Interviewer: The target is the ribonuclease VapC from Verrucomicrobiota: MKYLLDVNVLVAWGWADHAEHDRVARWIGGVRRKGGTVLLTSAVPQLGFVRVSVQRTGGQVSPEAAGRVLAGMLRSLAGGHEFLPDDQEASQWPEWCQSAARTTDAHLIALAKAHGAELATLDQGIPGACVIP

The starting binder is a nanobody, numbered sequentially along its chain: QVQLQESGGGLVQAGGSLRLSCAVSGITVKSADVYWYRQAPGKQRELVAIINGFDVIIYADSAKGRFTISRDNTKNTVYLQMDNLKPEDTAVYYCNAAGRKSKYWGQGTQVTVSS

Here is the predicted structure of the unmutated complex.
Amino acid sequence: MKYLLDVNVLVAWGWADHAEHDRVARWIGGVRRKGGTVLLTSAVPQLGFVRVSVQRTGGQVSPEAAGRVLAGMLRSLAGGHEFLPDDQEASQWPEWCQSAARTTDAHLIALAKAHGAELATLDQGIPGACVIP
Amino acid sequence: QVQLQESGGGLVQAGGSLRLSCAVSGITVKSADVYWYRQAPGKQRELVAIINGFDVIIYADSAKGRFTISRDNTKNTVYLQMDNLKPEDTAVYYCNAAGRKSKYWGQGTQVTVSS
Repeated sequence: MKYLLDVNVLVAWGWADHAEHDRVARWIGGVRRKGGTVLLTSAVPQLGFVRVSVQRTGGQVSPEAAGRVLAGMLRSLAGGHEFLPDDQEASQWPEWCQSAARTTDAHLIALAKAHGAELATLDQGIPGACVIP
Repeated sequence: QVQLQESGGGLVQAGGSLRLSCAVSGITVKSADVYWYRQAPGKQRELVAIINGFDVIIYADSAKGRFTISRDNTKNTVYLQMDNLKPEDTAVYYCNAAGRKSKYWGQGTQVTVSS
């Protein structure tokens, strides 16, 4: 099973003071114990992690520091992580994508599906996504 | 039951050093994020340093080059080494440990830097 990790999953996982941290950390631990599971990241979720980490701390965490946290997160997955280069063009959009706020979600769903993966997310409003329980 | 105890504060002259300790019981510090904050009289609590569960260390600008955070997993303790102290470092220093299930605070330790 392959899961592309959404921005909100990365942010909740990377910061222990996030309200959803325990939920995401538990899910990550659970899927890592299963054989044959691969956790994917891609450029857009990684960049989103850095941006949100800077924003949520009012700049007290720099982009460089957030990048180091991200690197540590990915190293902790050892061989259970793969970086998925983003090969999806932004020329077509599903009918449910009607606002600027949904464009990243729609893009990541398409990227995940094109590579036989599910988008793992905390957002219940994304059609076809795997909402972490 | 999780408990945190800060210690190592006190009165020191400018240019001096102190080492603060955050002794933790009830959870392991190895996988926790541990934060040092400080609060000066009449000011908001501000971040000083983080050591997170992925072993990444982050300092606020006011602490860079002078303070060092570290973790001793055998003593289940996190330290804040503060060197070249200045009067503006005078504050109550707090540790906060965030594990997978909860956030925990210590009682604070007073640091006073005289000129």

Designer: None of these binders has been made or tested, so the structures and binding effects are all predictions.

Interviewer: Does K101G, in the binder's CDR3, enhance binding to the target?

Designer: Yes, it is predicted to enhance binding. The lysine has no stable contact with the target, whereas the glycine's backbone forms a hydrogen bond with the backbone of target loop residue A16. Glycine's flexibility and lack of a side chain may let the loops meet. This becomes the baseline.

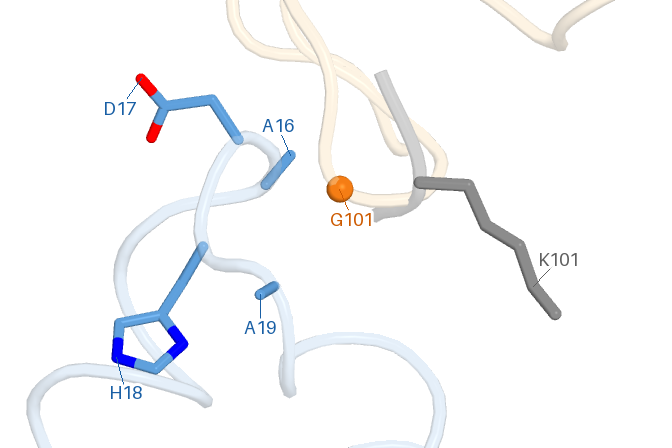
K101G near target A16, D17, H18 and A19, with the old binder overlaid on the new pose, the old residue in gray, the new in orange and the target's in blue. In every panel, a dashed line is a polar contact in that particular model; some don't hold up in repeat predictions, and the text doesn't count them.

Interviewer: Does the binder bind better with G99A, in the same loop?

Designer: Yes, better, by prediction. Either residue only grazes target A16, but elsewhere binder R100 gains a backbone hydrogen bond to A16, and binder framework residue L47 settles against target Q60. Alanine may help by steadying the loop. It is carried forward.

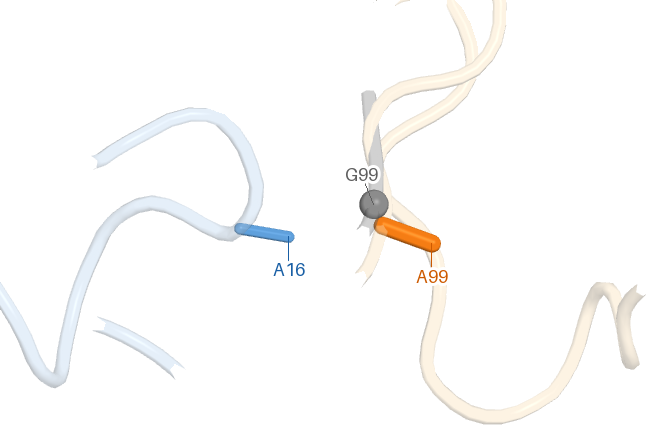
G99A beside target A16.

Interviewer: How does V56I, in CDR2, alter the interaction?

Designer: It leaves the predicted interaction essentially unaltered. Both side chains rest against R68 and V69 on a target helix, and the extra carbon brings no evident benefit. The baseline keeps valine.

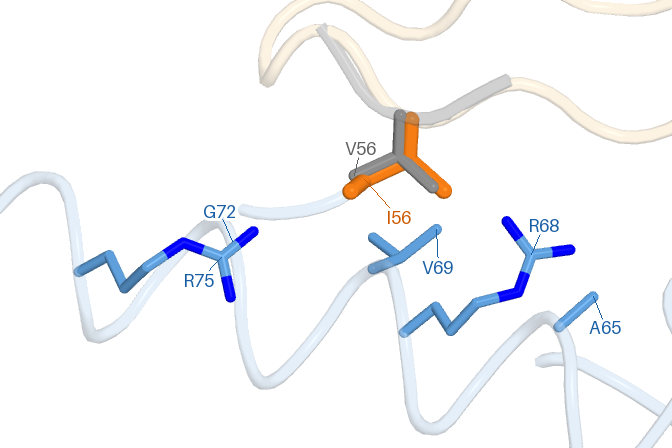
V56I with target A65, R68, V69, G72 and R75.

Interviewer: After F54R, also in CDR2, how well does the binder bind?

Designer: Far less well than before, the prediction says. The phenylalanine nestles among the target's helical residues W13, G14, G72, M73 and S76, while the arginine variant cannot be placed reliably. That largely nonpolar patch probably suits an aromatic ring much better than a charged group. F54 stays.

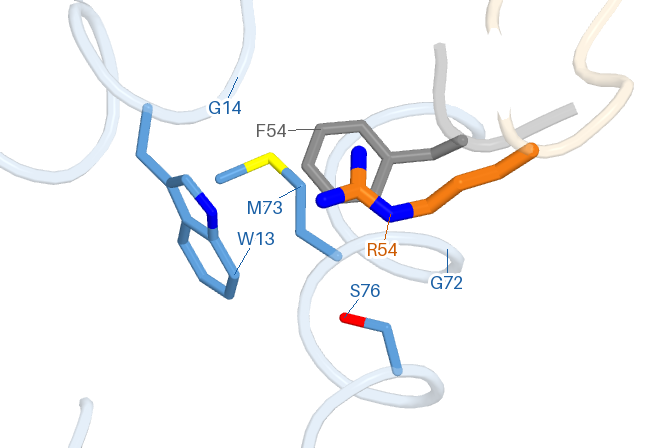
F54R with target W13, G14, G72, M73 and S76.

Interviewer: Is G101L, back in CDR3, expected to enhance or reduce affinity?

Designer: It is expected to reduce it sharply. Glycine makes the backbone bond to target A16, but with leucine no dependable bound arrangement emerges. A bulky side chain may obstruct that close approach, so the baseline stands.

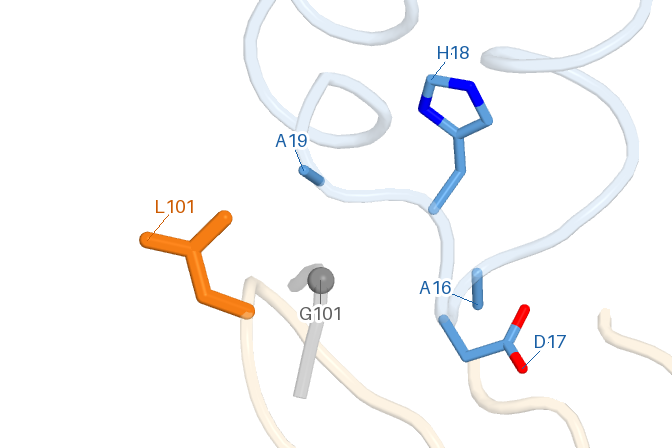
G101L with target A16, D17, H18 and A19.

Interviewer: Which binds more tightly, the baseline or a variant with both A99V and G101E?

Designer: The baseline, by a wide predicted margin. Binder V99 brushes target D17 as well as A16, and E101 lies against target A19 instead of bonding to A16. Losing that bond is a plausible cause, though this round doesn't separate the replacements. Neither is kept.

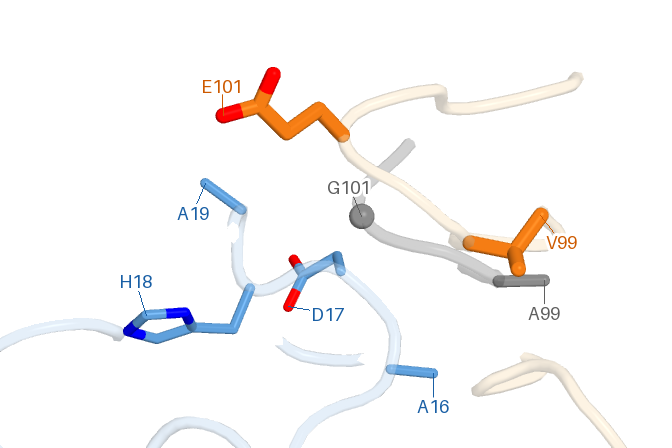
A99V and G101E with target A16, D17, H18 and A19.

Interviewer: Do A98G and K103R together, both in CDR3, enhance binding?

Designer: Yes, they enhance predicted binding. Binder A98 sits against target A16 and D17, which glycine only skims. At 103, arginine keeps the packing and salt bridge that the baseline's lysine has with the acidic D17. Extra room or arginine's broader charged group might help, but neither replacement can be credited alone. Both join the baseline.

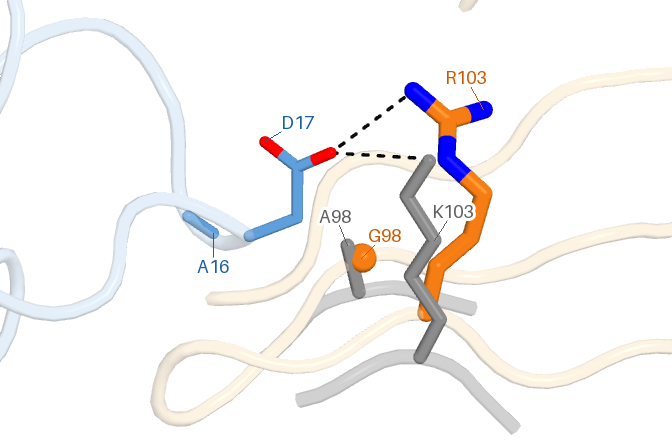
A98G and K103R with target A16 and D17.

Interviewer: Does the binder bind better with I57E in CDR2?

Designer: No, it is predicted to bind about the same. This position hydrogen-bonds to target R68 through its backbone, which glutamate does too. Elsewhere, binder D33 gains contact with target W15, and binder N52 meets target V69 and bonds to the backbone of target G14, without a net benefit. Isoleucine remains.

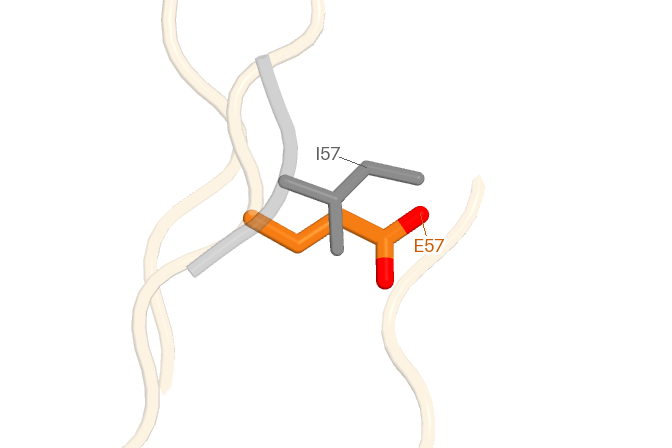
The binder's I57E replacement in close-up.

Interviewer: How do G98K and G101T together alter the interaction?

Designer: The modelled interaction is greatly diminished. In the baseline, these glycines lie by target A16 and D17, with G101 supplying its backbone bond. The variant has no trustworthy placement, so crowding is only an inference, and either replacement could be responsible. Both are dropped.

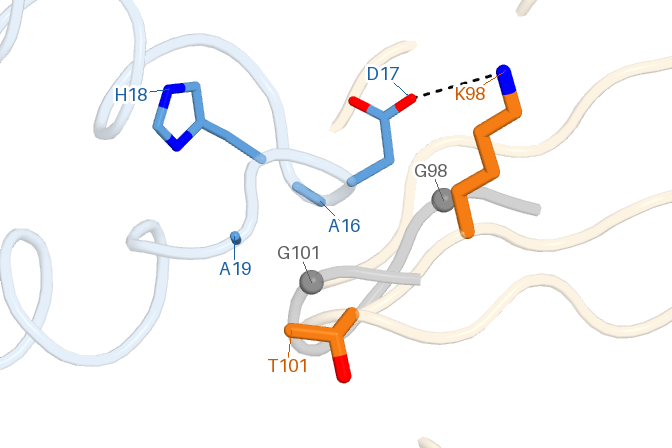
G98K and G101T with target A16, D17, H18 and A19.

Interviewer: After G98L alone, how well does the binder bind?

Designer: It is predicted to bind much less well. Glycine lightly touches target A16 and D17, and the leucine variant finds no convincing position on the target. Since even alanine sits against those residues, leucine probably needs more space than there is. G98 stays.

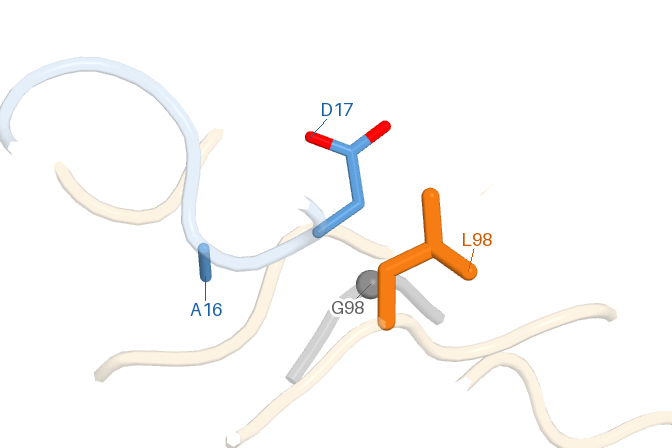
G98L with target A16 and D17.

Interviewer: Is G53I in CDR2, combined with R100S and S102N in CDR3, expected to enhance or reduce affinity?

Designer: It is expected to enhance it. Binder I53 makes glancing contact with target W13, A16 and H21, where glycine has nothing lasting. Binder S100 keeps the backbone bond to A16 and trades arginine's salt bridge with target D22 for a hydrogen bond. At 102, serine brushes target A16 and D17, and asparagine only D17. An unfavorable closeness between the negative charges of binder D33 and target D17 also disappears. Any of these could contribute, and all three replacements enter the baseline.

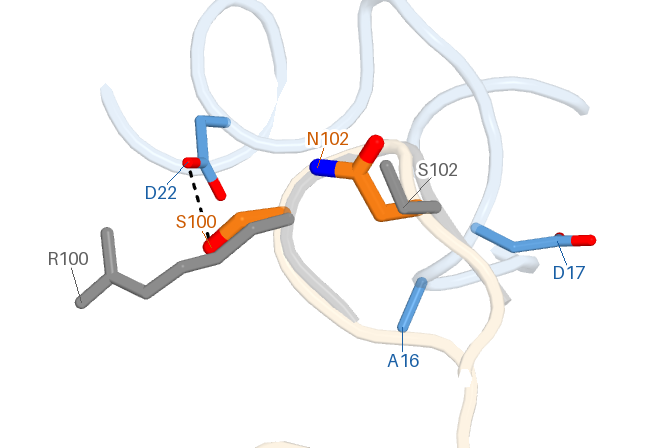
R100S and S102N with target A16, D17 and D22.

Interviewer: Compare S31T, in CDR1, with the baseline: which binds more tightly?

Designer: Neither, as they look equivalent in the prediction. Both small hydroxyl-bearing residues only just reach target A16, so the added methyl seems to have little to do. Serine is retained.

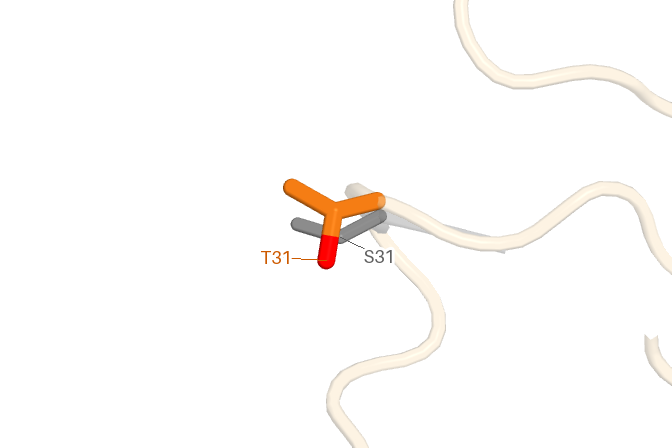
The binder's S31T replacement in close-up.

Interviewer: Does pairing D33N in CDR1 with G98N in CDR3 enhance binding?

Designer: No, it strongly reduces predicted binding. Binder N33 still rests on target A16 but lacks aspartate's hydrogen bond to its backbone. Binder N98 presses against target D17, which glycine merely skims, while binder G101 loses its bond to A16 and R103 its packing against D17. A larger residue at 98 may displace the loop, though D33N could share the blame. The baseline is unchanged.

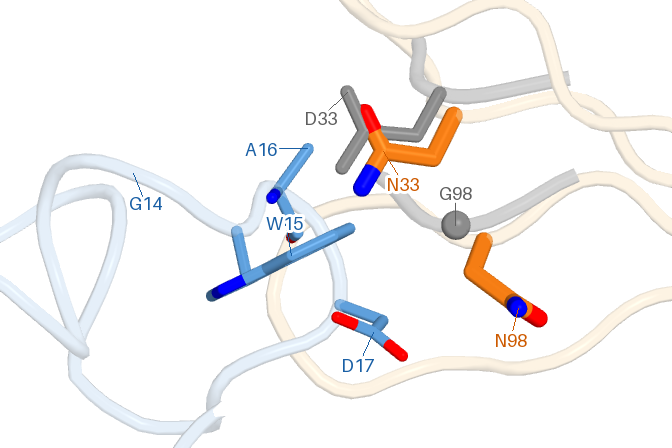
D33N and G98N with target G14, W15, A16 and D17.

Interviewer: Does the binder bind better with G101I?

Designer: No, far worse, as computed. The backbone bond to target A16 gives way to a faint contact with target A19. Binder R103 no longer lies against target D17, and binder D33 comes near that like charge. New hydrogen bonds, from binder Y35 to D17 and from binder N52 to the backbone of target G14, apparently don't compensate. Glycine stays, consistent with a site that favors having no side chain.

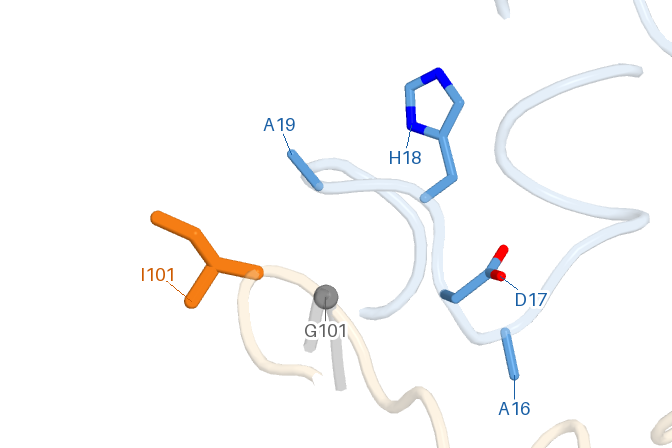
G101I with target A16, D17, H18 and A19.

Interviewer: How does K30R, in CDR1, alter the interaction?

Designer: It leaves the modelled interaction about as it is. Neither basic residue makes a persistent contact with the target, and the replacement is not carried forward.

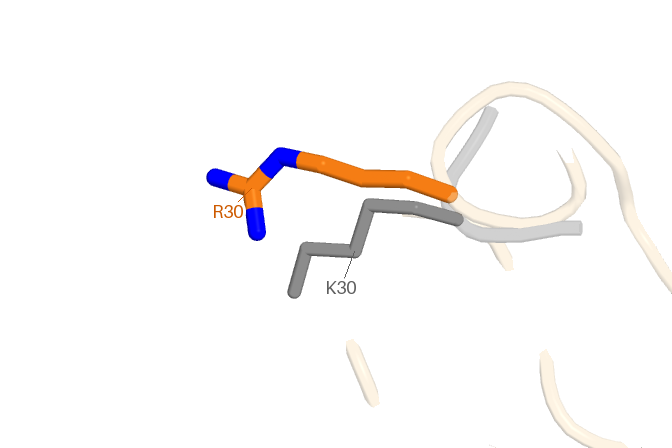
The binder's K30R replacement in close-up.

Interviewer: Which design is best overall?

Designer: The one carrying G53I, A98G, G99A, R100S, K101G, S102N and K103R. It is predicted to bind far better than the starting design, with a confidently modelled interface: QVQLQESGGGLVQAGGSLRLSCAVSGITVKSADVYWYRQAPGKQRELVAIINIFDVIIYADSAKGRFTISRDNTKNTVYLQMDNLKPEDTAVYYCNAGASGNRYWGQGTQVTVSS

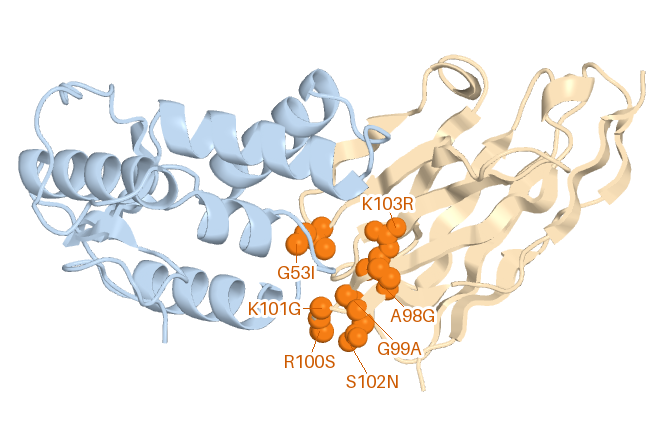
The whole final complex, with the target in pale blue, the binder in pale orange and side chains that differ from the start as orange spheres.

Interviewer: What does this target want from a binder?

Designer: The predictions favor a close approach to the target loop around A16, whose backbone bonds with binder D33 and with the backbones of binder S100 and G101. They favor glycine at 101, alanine over glycine at 99, and a small residue at 98. Nearby, the binder's basic R103 pairs with target D17 and its polar S100 bonds to target D22, though neither replacement is assessed alone.

Against the target's helices, they favor the binder's aromatic F54, with valine or isoleucine at 56 and hydrophobic I58 on target A65. Binder position 57 holds target R68 through its backbone and tolerates glutamate, while framework residues R45 and L47 meet target Q60.

Conservative changes at binder positions 30 and 31 make little predicted difference. What the predictions argue against is arginine in place of the ring at 54, and bulky side chains at 98 or 101.